# Mutating a nanobody against a PIN domain-containing protein

The target was a PIN domain-containing protein from the TACK group, possibly a single domain of it: MYLFDASAVVNILKRGRASALYQGAVLDLTVYEAFNAVWKELYLLRRIDIDTAHSYVKALSRVFDVLPTFTVRGVESEVLKLAGELGVAFYDGSYVYTAASRGLTLVTDDKG

The starting nanobody, numbered sequentially along its chain, was: QVQLVESGGGLVQAGGSLRLSCAASGFTSSSRIMAWYRQAPGKEREWVAAIFGGGGSTRYADSVKGRFTISRDNAKNTVYLQMNSLKPEDTAVYYCNVLTVDENGLVLEYWGQGTQVTVSA

In silico complex, binder last:
Amino acid sequence: MYLFDASAVVNILKRGRASALYQGAVLDLTVYEAFNAVWKELYLLRRIDIDTAHSYVKALSRVFDVLPTFTVRGVESEVLKLAGELGVAFYDGSYVYTAASRGLTLVTDDKG
Amino acid sequence: QVQLVESGGGLVQAGGSLRLSCAASGFTSSSRIMAWYRQAPGKEREWVAAIFGGGGSTRYADSVKGRFTISRDNAKNTVYLQMNSLKPEDTAVYYCNVLTVDENGLVLEYWGQGTQVTVSA
Repeated sequence: MYLFDASAVVNILKRGRASALYQGAVLDLTVYEAFNAVWKELYLLRRIDIDTAHSYVKALSRVFDVLPTFTVRGVESEVLKLAGELGVAFYDGSYVYTAASRGLTLVTDDKG
Repeated sequence: QVQLVESGGGLVQAGGSLRLSCAASGFTSSSRIMAWYRQAPGKEREWVAAIFGGGGSTRYADSVKGRFTISRDNAKNTVYLQMNSLKPEDTAVYYCNVLTVDENGLVLEYWGQGTQVTVSA
């Protein structure tokens, strides 16, 4: 079973492979990151128009309805310690910790 | 032209069963997520069950696990929701939802018009 970050979720959708999302889960953090990625594509990078952005917002909303969602609430100190040991931000530590503690394979298109 | 048509709703006594159908037509790809949602009067629409792609993998909301089963018939392009051990709190309009990708790679979402399910005590 996989743990997807936001870049993975968005890219799987863009490539027409939405059924592959069955194999994984996300964090509560992933929801915010994914919608922020749409914001970046629309307003910052200007790679998509508003109609396309709304299409992705609708699709991501449905995906997040059906995927298991985990949280680091209750293990914040453990995540902080791991992030420090790995030299990464707390956000990245949250993904690594959750993948390790739940026996998941982390999937990302990007180094964060 | 994409169309989703739900059927199979009705009135049933608590403890009873119903089978909902959602007939889908006009899609250009078989790679899709099909789902059931429901909305009770005065409440927000909530997800109930999903079936992924051609493999038939399924997920359920905790409130319906063990009672509801989603399935699909690929030859008829139809998804079903078998609802057993129905409770008054299952009373809602049930909506079919499809998430798919068109020939240009654009992700699209479609909703049916809904079918009423009423469970009497």

All structures and binding effects here were computed rather than measured, and may be mistaken.

1. Mutating serine 57 to glycine and threonine 58 to serine, both in CDR2, greatly improved the modelled interface. Position 57 gave up its packing against the target's Tyr22, position 58 still only grazed that ring, and the binder's Phe52 gained contact with the target's Leu21. Smaller residues may have let the loop settle better, although neither mutation could be credited alone. This variant became the reference, the best design so far.

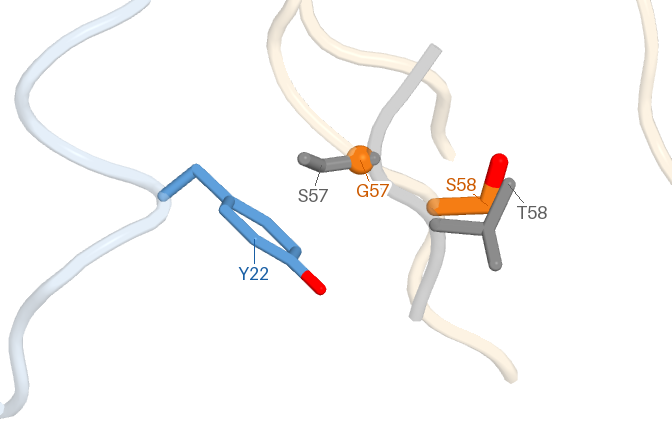
Serine 57 to glycine and threonine 58 to serine, with old side chains in gray, new ones in orange and the target's Tyr22 in blue. In every panel, a dashed line is a polar contact in that particular model; some don't hold up in repeat predictions, and the text doesn't count them.

2. Glutamate 109 to arginine, in CDR3, was predicted to be severely damaging. The glutamate had lain against Lys58 and Arg62 on a target helix, forming a salt bridge with Arg62. The variant had no reliable binding pose, plausibly because repulsion had replaced that attraction. The reference was kept.

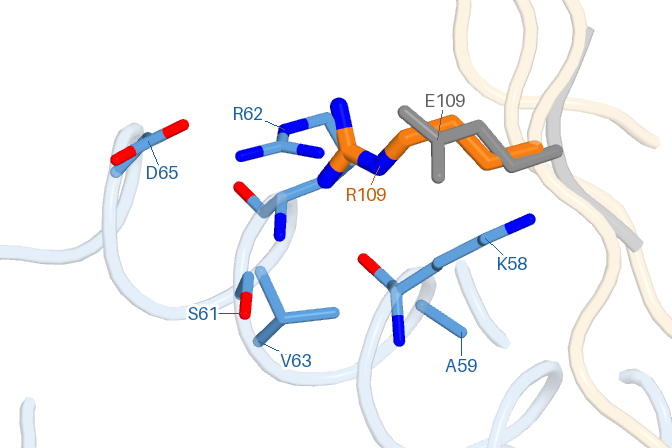
Glutamate 109 to arginine, overlaid on the reference pose near the target's Lys58, Arg62 and Asp65.

3. With glutamate 109 changed to lysine, the design came out far behind in the prediction and was dropped. Again no dependable pose emerged. Lysine is slimmer than arginine, but it too would bring positive charge to the target's Lys58 and Arg62.

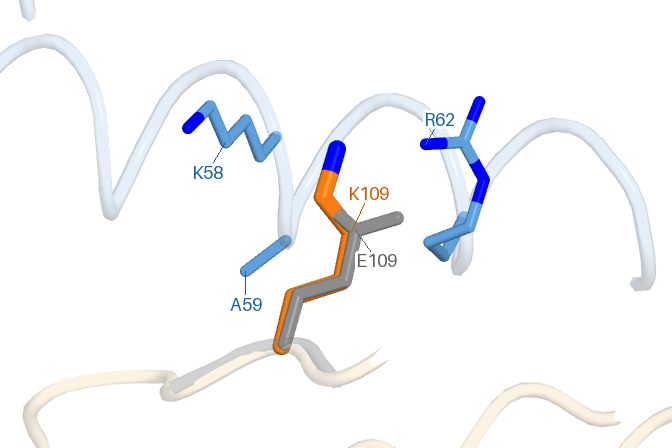
Glutamate 109 to lysine, overlaid on the reference pose beside the target's Lys58, Ala59 and Arg62.

4. Glycine 54 to tryptophan, in CDR2, gave a much poorer predicted binder and was discarded. Both residues only brushed the target's Ser19, so the contacts did not explain the result. The loop may have needed a backbone shape more accessible to glycine.

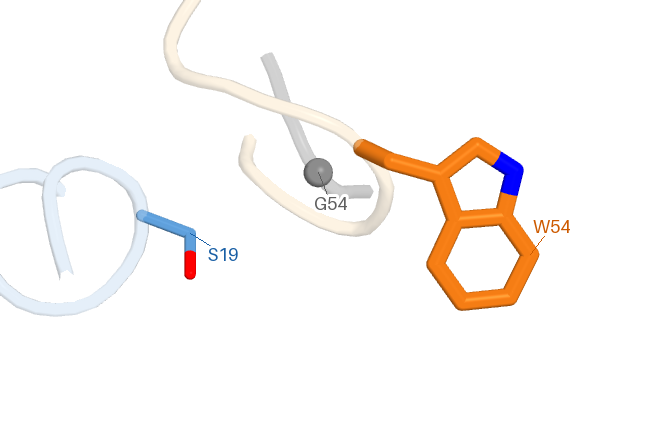
Glycine 54 to tryptophan, near the target's Ser19.

5. When glutamate 109 was mutated to tryptophan, the modelled interface deteriorated sharply, and the reference stood. The variant could not be placed confidently on the target. Aromatic rings can stack against arginine, but this one apparently could not replace the salt bridge to the target's Arg62.

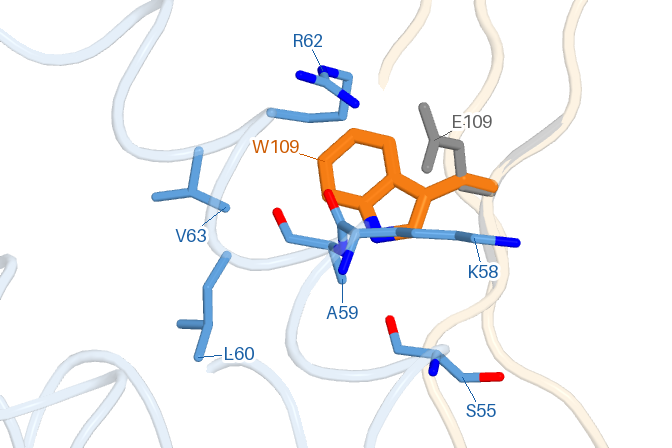
Glutamate 109 to tryptophan, overlaid on the reference pose near the target's Lys58, Ala59 and Arg62.

6. Leucine 108 to valine, in CDR3, was predicted to be advantageous and gave a new reference. The leucine had only skimmed the target's Ser55, and the valine made no lasting target contact, but the binder's Leu106 now rested against Ser55. The benefit seemed indirect, perhaps because a shorter, β-branched residue positioned the loop better.

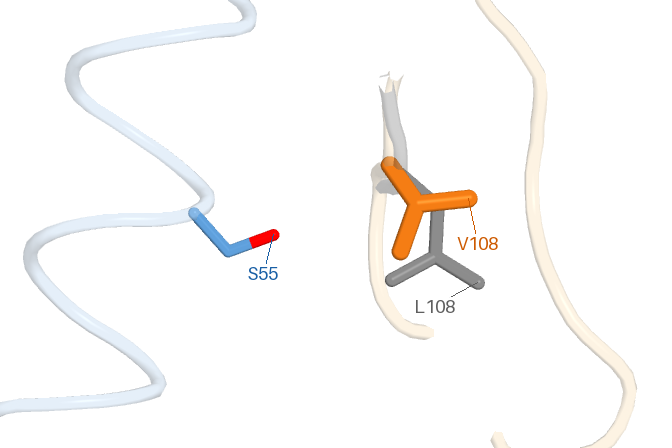
Leucine 108 to valine, with the target's Ser55.

7. Glutamate 109 to tyrosine was predicted to diminish binding greatly and was not retained. No trustworthy pose was found. Tyrosine can form hydrogen bonds, but it lacks the negative charge that presumably suited glutamate to the target's Lys58 and Arg62.

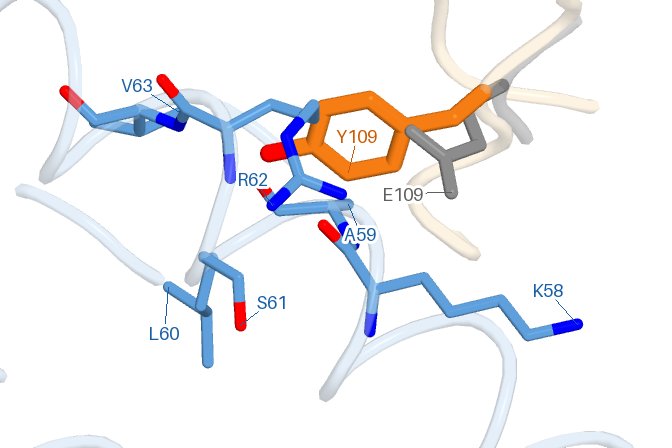
Glutamate 109 to tyrosine, overlaid on the reference pose near the target's Lys58, Ala59 and Arg62.

8. Glycine 53 to alanine, in CDR2, was predicted to be tolerated, with no clear gain or loss. The hydrogen bond from this position to the target's Ser19 survived, since it used the backbone. The binder's Phe52 also reached the target's Leu67, without evident benefit, and the reference kept its glycine.

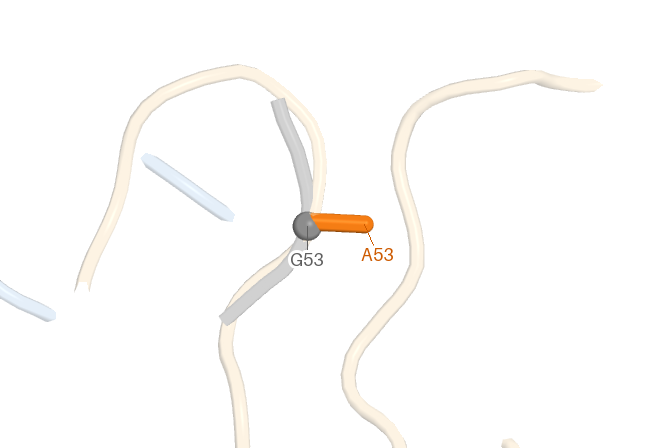
Glycine 53 to alanine, with no target residue close enough to be drawn.

9. Mutating glycine 55 to serine, also in CDR2, left the prediction essentially level. Neither residue touched the target consistently, which probably left room for a small polar side chain. The binder's Phe52 again picked up the target's Leu67, but the mutation was not carried forward.

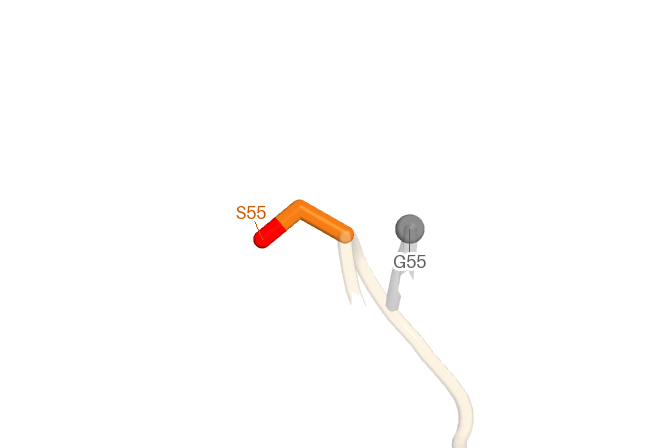
Glycine 55 to serine, with no target residue near enough to appear.

10. Glycine 57 to serine together with glutamate 109 to aspartate came out far behind in the prediction, and both were dropped. The restored serine packed against the target's Tyr22. The shorter aspartate kept the salt bridge to the target's Arg62 but no longer reached Lys58, and the binder's Gly53 lost its hydrogen bond to the target's Ser19. Either mutation could have been responsible, but preserving the charge pair was not enough in this variant.

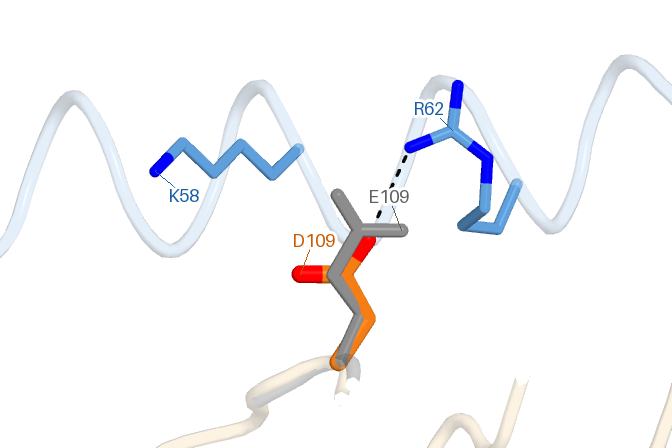
Glutamate 109 to aspartate, beside the target's Lys58 and Arg62.

11. Glutamate 109 to tryptophan, repeated with Val108 now in place, again gave a far poorer predicted binder and was set aside. The pose remained uncertain, suggesting that the neighboring valine had not eased the dependence on glutamate's contacts with the target's Lys58 and Arg62.

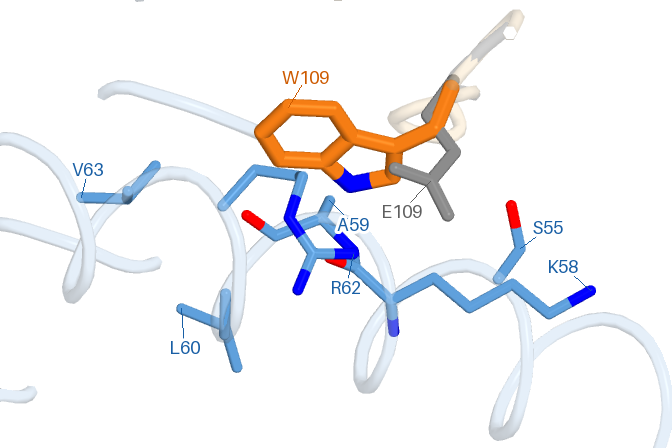
Glutamate 109 to tryptophan in the Val108 design, overlaid on the reference pose near the target's Lys58, Ala59 and Arg62.

12. After serine 58 was mutated to glycine, the modelled interface deteriorated markedly, so the serine stayed. Its faint contact with the target's Tyr22 disappeared, although the binder's Gly57 gained a backbone hydrogen bond to that residue. These small changes hardly explained the loss. Extending CDR2's run of glycines may have made it too flexible.

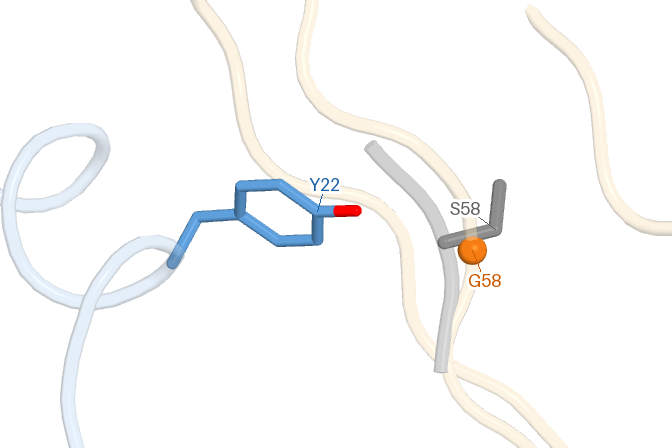
Serine 58 to glycine, near the target's Tyr22.

13. Arginine 59 to valine, in CDR2, was predicted to be highly damaging and was rejected. The long arginine had lain along the target's Tyr22 and Pro68 while donating a hydrogen bond to the Tyr22 backbone. Valine has neither that reach nor a side-chain donor, which may explain why no convincing pose remained.

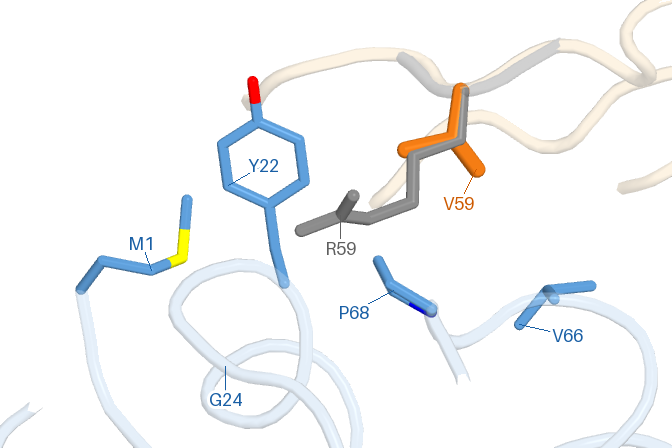
Arginine 59 to valine, overlaid on the reference pose near the target's Tyr22, Val66 and Pro68.

14. Phenylalanine 52 to tyrosine, in CDR2, came out well behind in the prediction, leaving the reference unchanged. The phenylalanine had nestled among the target's Ser19, Tyr22 and Val66, whereas the variant lacked a reliable pose. The added hydroxyl may have been too bulky or too polar for this largely hydrophobic site.

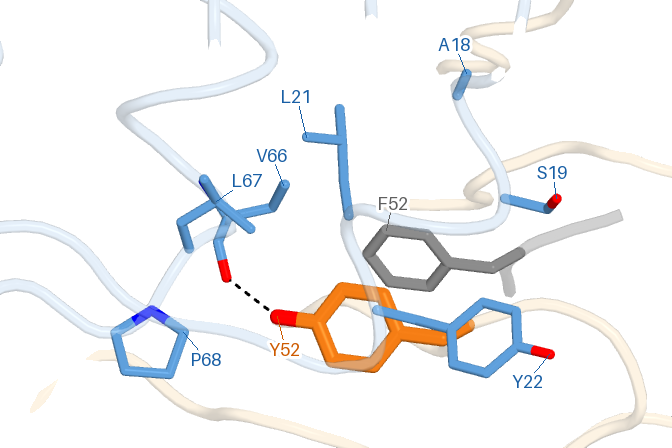
Phenylalanine 52 to tyrosine, among the target's Ser19, Leu21, Tyr22, Val66 and Leu67.

15. Asparagine 97 to alanine with leucine 99 to glutamine, both in CDR3, was predicted to diminish binding sharply, and neither was kept. The asparagine had contacted the target's Arg62 and the leucine had covered its Ala59. The variant could not be positioned with confidence. Shortening one side chain or making the other polar could each have loosened the fit to this helix.

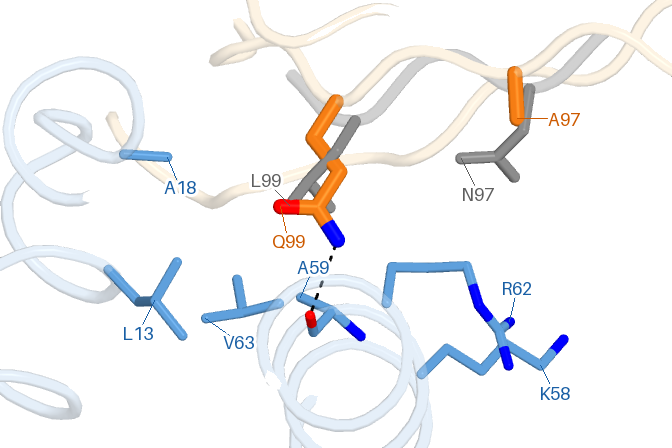
Asparagine 97 to alanine and leucine 99 to glutamine, near the target's Ala59, Arg62 and Val63.

16. Arginine 32 to isoleucine, in CDR1, was predicted to boost binding, and the variant became the reference. The arginine had merely grazed the target's Ser19, whereas isoleucine fitted against its Leu13, Gly16 and Ala18. The binder's Ile33 shifted from the target's Ala18 to Val63, and Phe52 traded the target's Ser19 for Leu67. Better nonpolar packing apparently outweighed the loss of the hydrogen bond from the binder's Gly53 to Ser19.

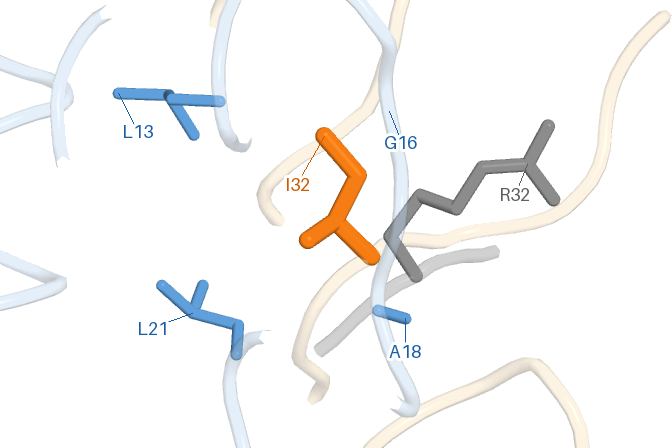
Arginine 32 to isoleucine, beside the target's Leu13, Gly16, Ala18 and Leu21.

17. Serine 58 to glycine, tried again alongside Ile32, gave a much poorer predicted binder and was discarded. Besides losing its light touch on the target's Tyr22, the binder lost contacts from Ile32 to the target's Gly16 and from Val107 to the target's Tyr56. Such distant effects were consistent with a looser CDR2 unsettling the wider fit.

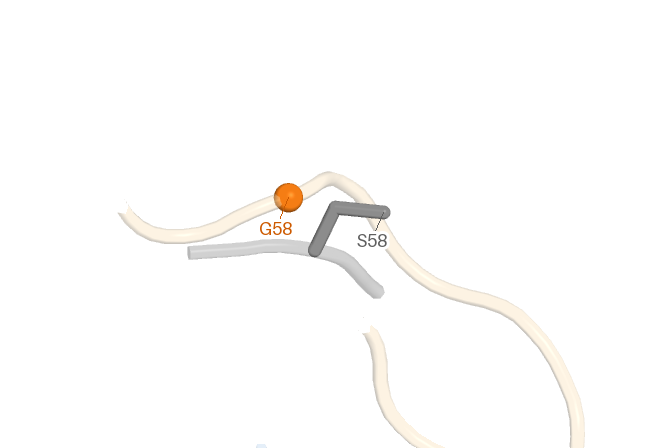
Serine 58 to glycine in the Ile32 design, with no target residue within drawing range.

18. With alanine 50 to lysine and phenylalanine 52 to leucine, both in CDR2, the modelled interface deteriorated badly, and the reference was retained. Lys50 kept contact with the target's Val66 and formed a salt bridge with Asp65, while Leu52 held the target's Tyr22, Val66 and Leu67 but not Leu21. The pose shifted, and the binder's framework Tyr37 lost its hydrogen bond to Asp65 and its packing on the target's Arg62. New contacts evidently did not compensate, though the blame could not be divided between the mutations.

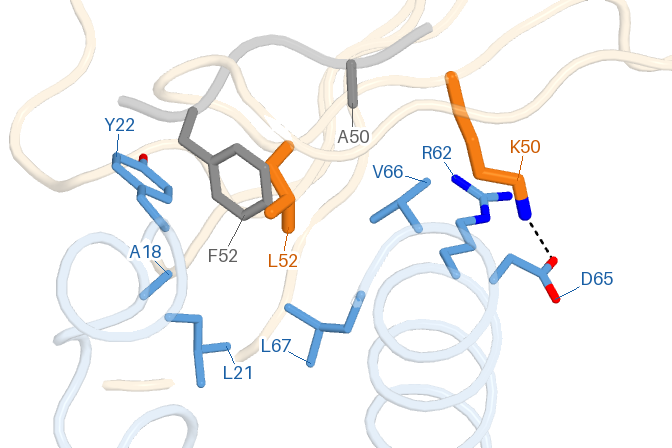
Alanine 50 to lysine and phenylalanine 52 to leucine, near the target's Leu21, Tyr22, Asp65, Val66 and Leu67.

19. Phenylalanine 52 to valine was predicted to be very damaging and was not adopted. The ring had spanned the target's Leu21, Tyr22, Val66 and Leu67, but valine reached only Tyr22. The binder shifted, and its Ile32, Ile33 and Arg59 lost contact with the target's Gly16, Val63 and Pro68, respectively, despite new contacts elsewhere. The site seemed to need phenylalanine's size and shape as well as its hydrophobicity.

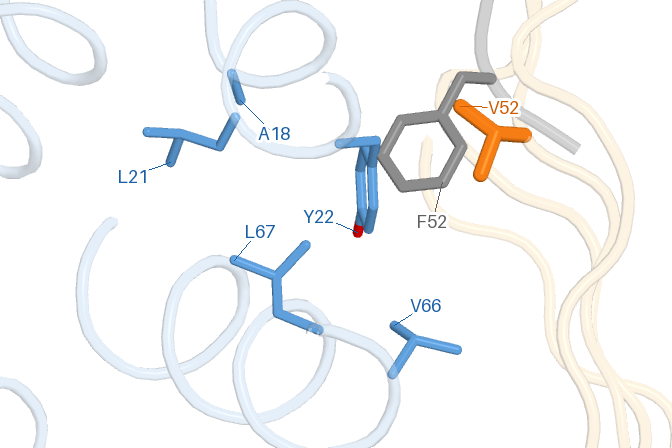
Phenylalanine 52 to valine, with the target's Leu21, Tyr22, Val66 and Leu67.

The best design was the reference from step 16, which combined Ile32, Gly57, Ser58 and Val108. It had a confidently modelled interface and was a far better predicted binder than the starting nanobody: QVQLVESGGGLVQAGGSLRLSCAASGFTSSSIIMAWYRQAPGKEREWVAAIFGGGGGSRYADSVKGRFTISRDNAKNTVYLQMNSLKPEDTAVYYCNVLTVDENGLVVEYWGQGTQVTVSA

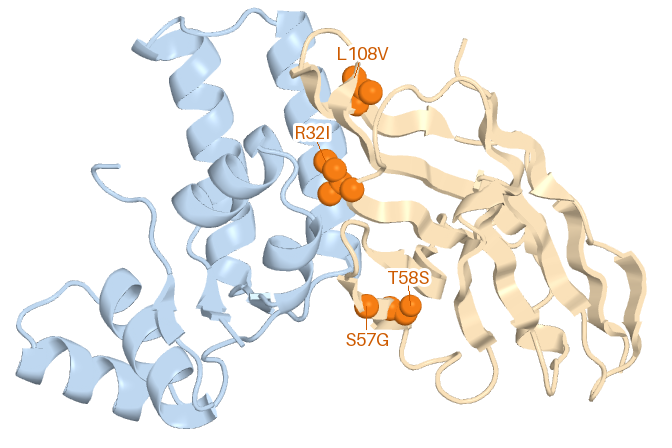
The final complex, with the target in pale blue, the binder in pale orange and side chains that differ from the start as orange spheres.

Against this target, the predictions favored nonpolar packing combined with well-placed polar partners. On the binder, they favored phenylalanine at 52 for the patch formed by the target's Leu21, Tyr22, Val66 and Leu67, and isoleucine at 32 for its Leu13, Gly16 and Ala18. They also favored glutamate at 109 facing the target's Lys58 and Arg62, and a long hydrogen-bond donor, arginine, at 59 along its Tyr22 and Pro68.

The binder's Tyr37, Trp47 and Trp111 supported the interface around the target's Arg62, Asp65 and Val66, while its Leu99, Leu106 and Val107 covered the helix around Ser55 and Ala59. None of these binder positions was tested alone. At the margins, the predictions favored Gly57 with Ser58 and valine at 108, and tolerated alanine at 53 or serine at 55. They argued against positive or aromatic residues at 109, tyrosine or valine at 52, valine at 59, tryptophan at 54 and glycine at 58.